Client: A phenylalanine near the target's C-terminus stands out in this site, with several side chains of my nanobody gathered around it. The target is a bacterial methylated-DNA-[protein]-cysteine S-methyltransferase DNA binding domain-containing protein.

Target sequence: MVSYFSNNTSLENRALQIWQVLIGFSYDRKITTYGEIADILGYKGAGTMDRQLGHILHFCSQNKLPPLSVLVVNAETGLPGDGFDSIGDLHKSREKVFNYDWFNLMPPTPEQFAQSWSVAEENDFNI

Starting nanobody: QVQLVESGGALVQPGGSLRLSCAASGFEDVVFAMRWYRQAPGKEREWVAGMFLRFGKISYEDSVKGRFTISRDDARNTVYLQMNSLKPEDTAVYYCNVLSIDYYWGQGTQVTVSS

This is the structural model for those sequences.
């Protein structure tokens, strides 16, 4: 039996959908934009994926994985979002992502993404 | 080596003001968020204010909204919490938290508001 993302549109299912695209971009050492992801996946409006990327961000942080979501940037600025600054090194974070063997990692399940989001909400980390 | 150093905690009278600082250093990875939490004796830690850098969002817990202001100084890698109109119930240890490749915590700075 097969299932389709078009019938499973929760934030955690969309986080998995985006994850699958991003590990492919990581293999190719490619940066992508919110608009390109939206076009590939048939989403309306690039800004509607912030919470989905938040699921990926918290899953990676909680499991000590490279921060896969840094591959997604705003097309106008080339940065992941407004307010990125000099405190951290975006280039070093991207190199960690590119050098990680994502295809050896068993894909996270939507339930695992949801759990990571729930942990972040319980600690108000999403705020 | 990642370091978060809070400072500025003091004893103040009700209605007074304080500015807390959190100096961040040693981050070699992107920083996604910088936040303030507090913990009163015998209570659970609670979120106070946050600056979620990835999405350009600043937010506050309802009881401090209008009295507290979070800000930062990029030149000094420092986040501030300006606390005005302080009340005895604001008495707590205040912690800085940074979201990067992991969740990082400072050691805290004590704020005491009493007559």
């Amino acid at each position: 039996m097969v299932s389709y993302f078009s019938n499973n549109t929760s934030l955690e299912n969309r986080a998995l959908q985006i994850w699958q695209v991003l590990i492919g971009f990581s293999y190719d050492r490619k940066i992508t934009t919110y608009g390109e992801i939206a076009d590939i996946l048939g989403y309306k409006g690039a800004g509607t994926m912030d919470r989905q990327l938040g699921h990926i961000l918290h899953f990676c942080s909680q499991n000590k994985l490279p921060p896969l979501s840094v591959l997604v940037v705003n097309a106008e600025t080339g940065l992941p979002g407004d307010g990125f600054d000099s405190i951290g090194d975006l280039h070093k974070s991207r190199e960690k992502v590119f050098n990680y063997d994502w295809f050896n990692l068993m894909p996270p399940t939507p339930e695992q993404f949801a759990q990571s989001w729930s942990v972040a909400e319980e600690n108000d980390f999403n705020i | 080596q990642v370091q978060l150093v809070e400072s500025g905690g003091a004893l103040v009278q009700p209605g007074g003001s304080l500015r807390l600082s959190c100096a961040a250093s040693g981050f070699e990875d992107v920083v996604f968020a910088m936040r303030w939490y507090r913990q009163a004796p015998g209570k659970e830690r609670e979120w106070v204010a946050g600056m979620f850098l990835r999405f350009g969002k600043i937010s506050y817990e309802d009881s401090v909204k209008g009295r507290f202001t979070i800000s930062r100084d990029d030149a000094r890698n420092t986040v501030y919490l300006q606390m005005n109109s302080l009340k005895p119930e604001d008495t707590a240890v205040y912690y800085c938290n940074v979201l990067s490749i992991d969740y990082y915590w400072g050691q805290g700075t004590q704020v005491t508001v009493s007559s």

Consultant: That is target Phe125, numbering each chain sequentially rather than by an antibody scheme. Every structure and binding effect here is a computed estimate, plausible but unmeasured.

Client: The first step combines R54F, L99Q and S100G. Binder Arg54 hydrogen-bonds to target Tyr34 and Ser69 and rests against Pro80 and Phe84. Binder Leu99 touches target Leu57, and Ser100's backbone bonds to target Ser61. Would ordering this give me a better binder?

Consultant: Yes, a better one by prediction, and it becomes the running best. In CDR2, Phe54 nestles among target Leu57, Ser69, Val70 and Pro80. Binder Gln99 hydrogen-bonds to target His58 and Ser61, while Gly100 keeps the backbone bond. A ring probably suits that largely nonpolar pocket, but no single edit can take the credit.

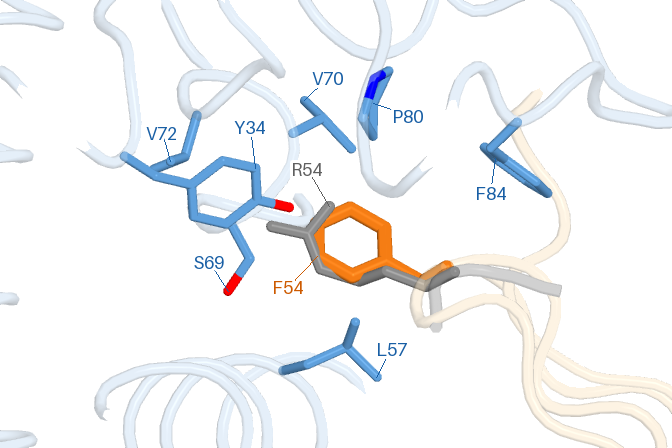
R54F near target Tyr34, Leu57, Val70 and Pro80, with the old side chain gray, the new one orange and target residues blue. Here and below, any dashes link polar atoms that lie close in one sampled model; the text goes by what most predictions agree on, which may be fewer bonds.

Client: Binder Val30 sits against target Phe84, Ser86, Leu90 and Ser93, and binder Tyr103 against target Ser61 and Gln62. What impact do V30H and Y103V have together?

Consultant: Predicted binding strength drops sharply, and no reliable pose emerges. Histidine may be too bulky and polar for valine's niche, or the tyrosine may be missed.

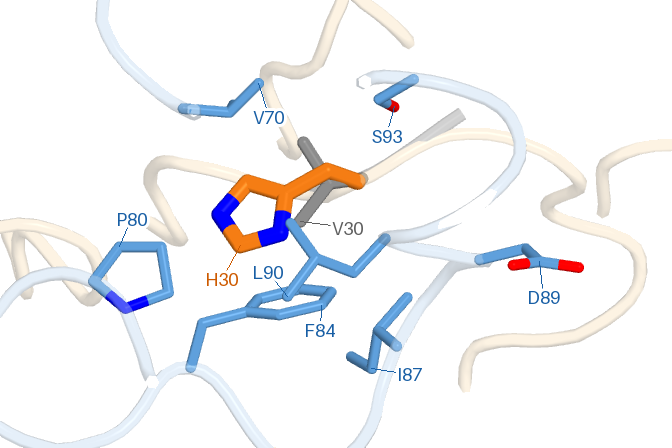
V30H near target Phe84, Leu90 and Ser93.

Client: Binder Ala33, in CDR1, has no lasting target contact. Is A33F predicted to strengthen or weaken binding?

Consultant: To weaken it. The ring reaches target His58, but binder Phe52 loses its contact there, so the two rings may compete in this design.

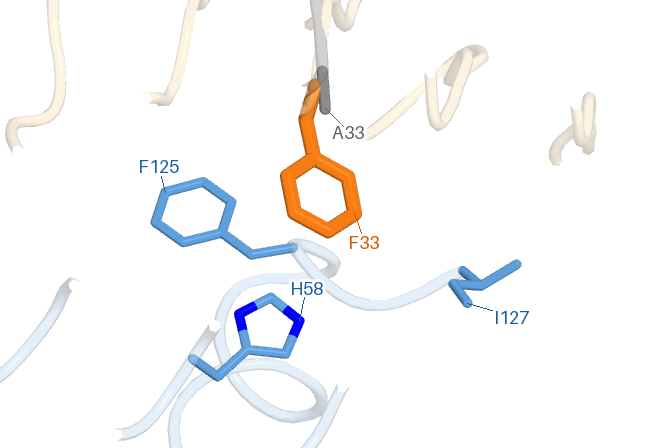
A33F near target His58, Phe125 and Ile127.

Client: Binder Lys57, in CDR2, only grazes target Ile127. Where does K57R land relative to the running best?

Consultant: Above it in the predictions, so it is kept. Arg57 forms a salt bridge with target Asp50, plausibly helped by arginine's longer reach and broad charged tip.

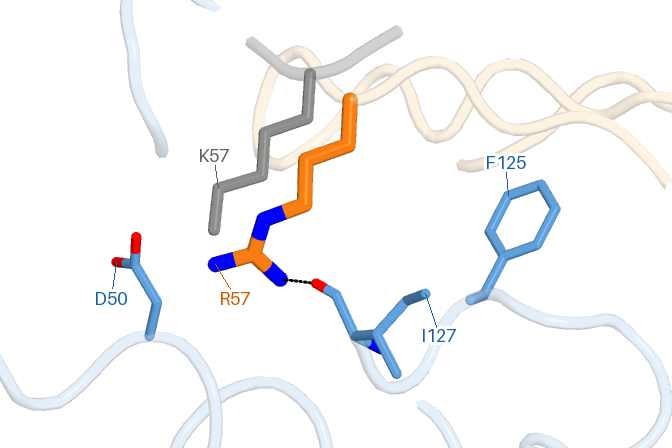
K57R near target Asp50, Phe125 and Ile127.

Client: With that edit in place, binder Ala33 still lacks a steady partner. How does A33F look now?

Consultant: Very poor, with much weaker binding expected. Phe33 meets target His58 and Ile127, but binder Phe52 again leaves His58, and binder Phe55 leaves target Gly54. The added bulk seems to disturb CDR2.

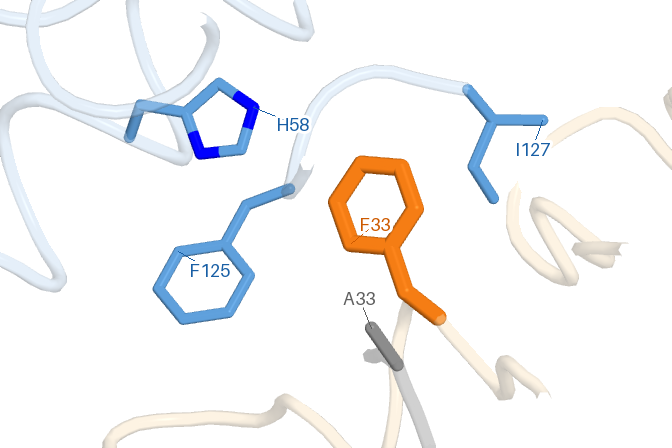
A33F beside target His58, Phe125 and Ile127.

Client: Binder Phe52 lies against target Leu57 and His58. Would F52H give me a better binder?

Consultant: No, a predicted equivalent, so Phe52 stays. His52 only brushes target Leu57, while binder Tyr103 gains a hydrogen bond to target His58, which may offset the lost packing.

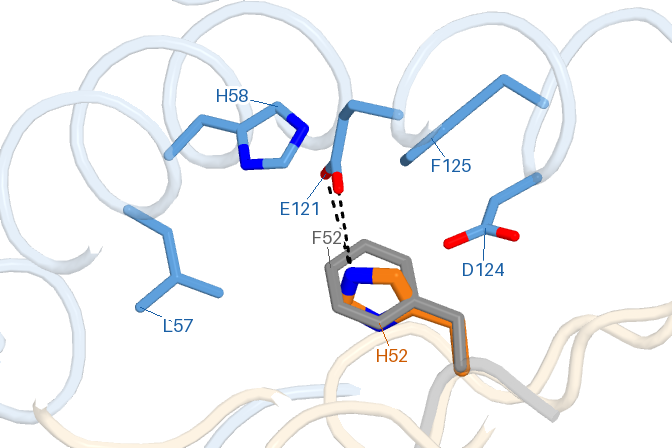
F52H near target Leu57, His58 and Phe125.

Client: What is the impact of F52L, replacing that same ring on target Leu57 and His58?

Consultant: Computed binding strength decreases. Leu52 gives up both partners for target Ile127. Since histidine is tolerated, a flat ring may matter more here than hydrophobicity alone.

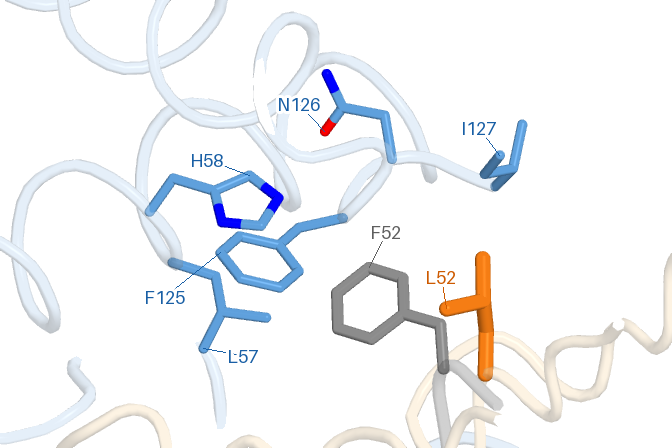
F52L near target Leu57, His58 and Ile127.

Client: Binder Phe54 contacts target Leu57, Ser69, Val70, Pro80 and Phe84, and binder Gly100 bonds through its backbone to target Ser61. Should F54L with G100S strengthen or weaken binding?

Consultant: The pair is predicted to weaken it. Ser100 keeps the bond. Leu54 makes backbone bonds to target Tyr34 and Gly81 but retains only Pro80 of the ring's partners. Leucine probably underfills the pocket, though the serine could contribute.

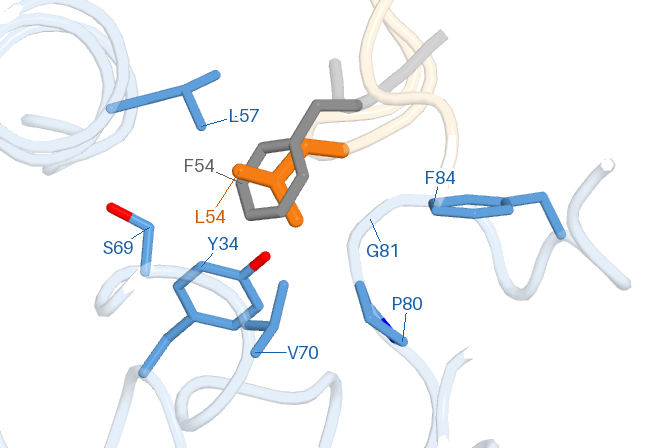
F54L near target Leu57, Val70, Pro80 and Phe84.

Client: Binder Gly50, in CDR2, makes no consistent target contact. Where does G50L land?

Consultant: Below the running best, as modelled. Leu50 reaches target Ile127, but binder Val30 and Phe32 both lose target Phe84. The extra bulk may shift CDR1 off its hydrophobic patch.

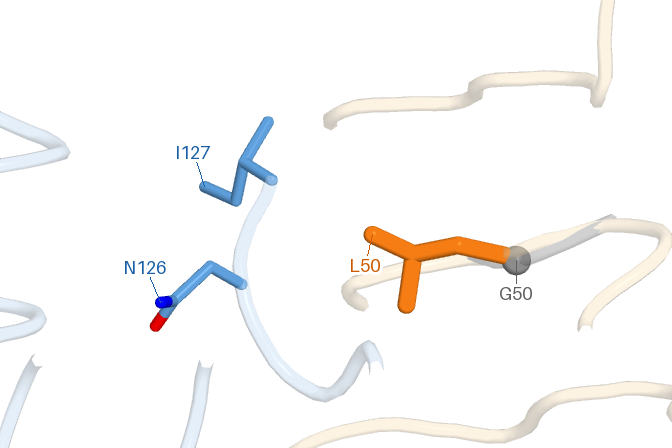
G50L near target Asn126 and Ile127, with the old binder laid onto the new pose.

Client: Binder Arg35, in CDR1, leans on target Phe125. How does R35G look?

Consultant: Poor, as predicted binding deteriorates badly. Gly35 has no steady contact, and binder Arg57 ends up near the like charge of target Arg51. Arginine's long side chain presumably gives the Phe125 ring a surface that glycine cannot.

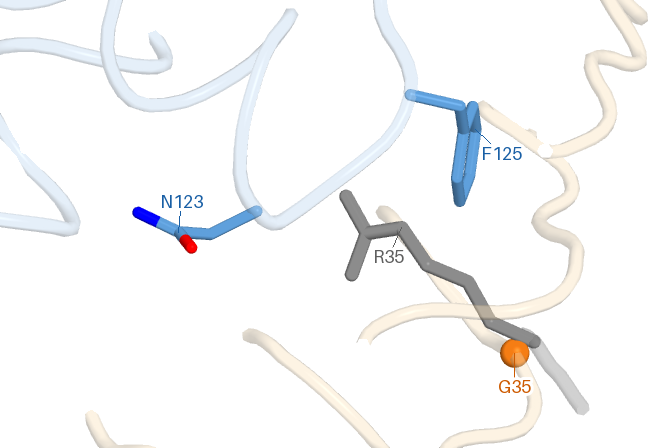
R35G near target Asn123 and Phe125.

Client: Binder Gly56, in CDR2, has no regular target partner. Would ordering G56K give me a better binder?

Consultant: Yes, the prediction is better, and the edit carries forward. Lys56 lies along target Asp82 and Gly83 and hydrogen-bonds to Asp82's backbone. Binder Phe54 and Phe55 also gain contacts on that loop, so the benefit may come from seating CDR2 against it.

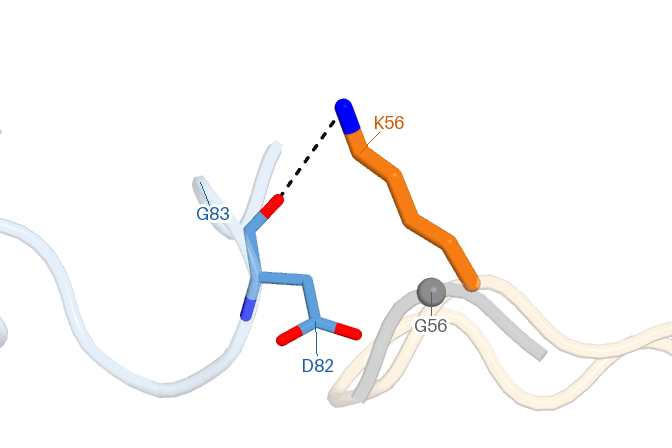
G56K near target Asp82 and Gly83.

Client: Binder Asp29 forms a salt bridge with target Lys96, and binder Ala33 now just brushes target Phe125. What do D29E and A33F do together?

Consultant: Predicted binding strength increases, making this the running best. Glu29 keeps the salt bridge and Phe33 touches target His58 and Phe125. Binder Arg35 gains a bond to Phe125's backbone, though binder Gln99 loses its hydrogen bonds.

A33F alone hurt in both earlier steps, where its ring did not settle on Phe125. Binder Lys56 or the longer Glu29 may permit a better fit, but this step cannot separate its two edits.

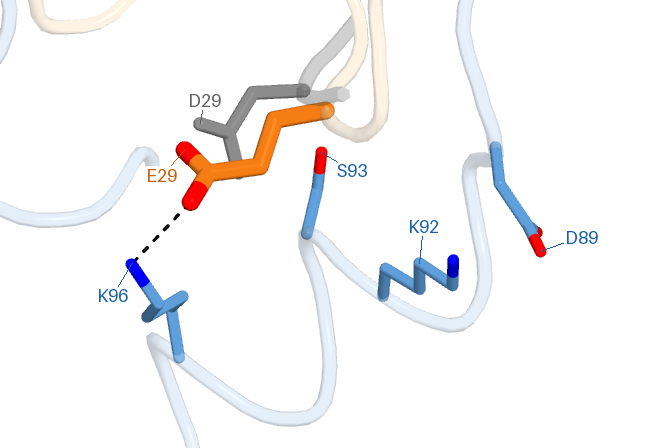
D29E near target Lys92, Ser93 and Lys96.

Client: Binder Arg35 now bonds to target Phe125's backbone and touches Phe125 and Ile127. Binder Phe55 covers target Asp50, Gly54 and Gly81. Do R35F and F55L together strengthen or weaken binding?

Consultant: They are predicted to weaken it greatly, leaving no trustworthy pose. Phenylalanine cannot donate arginine's hydrogen bond and leucine lacks a flat face, so either could be responsible.

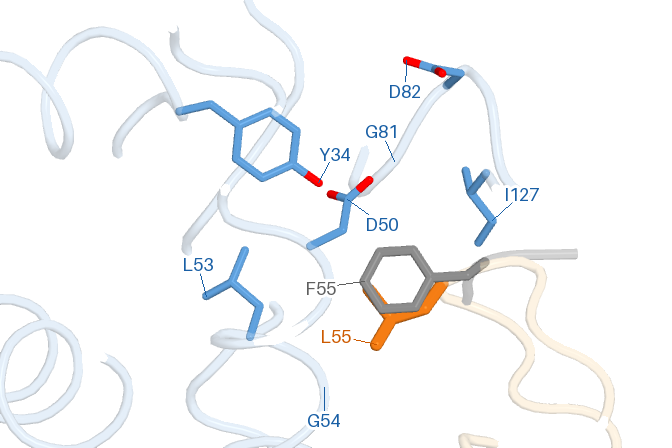
F55L near target Asp50, Gly54 and Gly81.

Client: Where does F55T alone land, replacing that ring over target Asp50, Gly54 and Gly81?

Consultant: Far below the running best in predicted binding. Thr55 keeps only Asp50. Glycines leave backbone exposed for a broad ring to cover, and threonine is probably too small for that.

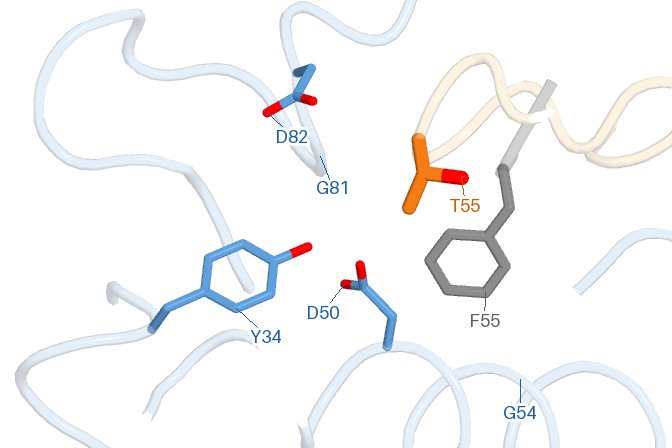
F55T near target Asp50, Gly54 and Gly81.

Client: How does R35K look, given binder Arg35's hold on target Phe125 and Ile127?

Consultant: Poor, with weaker binding expected. Lys35 still touches Phe125 and gains a salt bridge with target Asp124, but loses the backbone bond and Ile127. Binder Tyr37 also loses its bonds to target Asn126 and Ile127. Charge alone apparently cannot replace arginine's shape and hydrogen bonding.

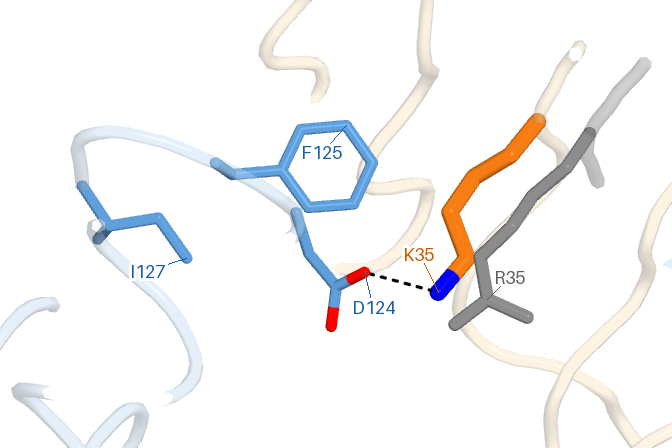
R35K near target Asp124, Phe125 and Ile127.

Client: Which design is best overall?

Consultant: The one carrying D29E, A33F, R54F, G56K, K57R, L99Q and S100G. It is predicted to bind far better than the start, with a confidently modelled interface.

Final nanobody: QVQLVESGGALVQPGGSLRLSCAASGFEEVVFFMRWYRQAPGKEREWVAGMFLFFKRISYEDSVKGRFTISRDDARNTVYLQMNSLKPEDTAVYYCNVQGIDYYWGQGTQVTVSS

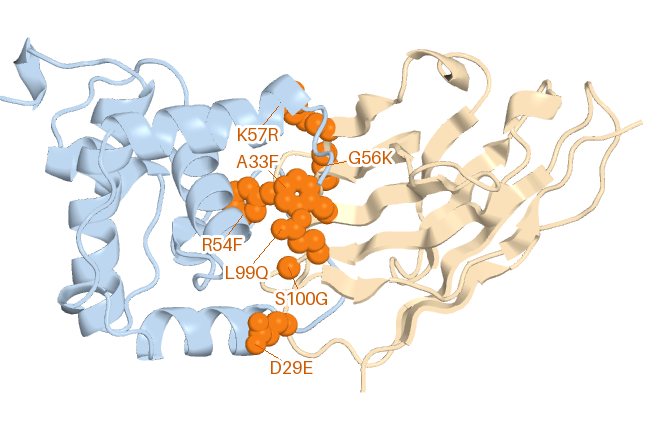
The whole final complex, with the target pale blue, the binder pale orange and side chains that differ from the start as orange spheres.

Client: What does this target want from a binder?

Consultant: The predictions favor an aromatic core. Binder Phe32 and Phe54 share the patch around target Leu57 and Phe84, binder Phe52 meets target Leu57 and His58, and binder Phe55 covers target Gly54 and Gly81. Compact binder Val30 fits by target Leu90. A ring at binder position 33 appears useful only in a setting where it reaches target Phe125.

Around that core, they favor long polar side chains: binder Arg35 on target Phe125, binder Lys56 on target Asp82's backbone, and an acid at binder position 29 facing target Lys96. Binder Arg57 takes an acidic partner, initially target Asp50 but Glu121 in the final model.

They argue against trading the rings at binder positions 52, 54 and 55 for smaller nonaromatic side chains, replacing Arg35, putting leucine at position 50, or combining V30H with Y103V. A new contact often fails to repay the established packing it displaces.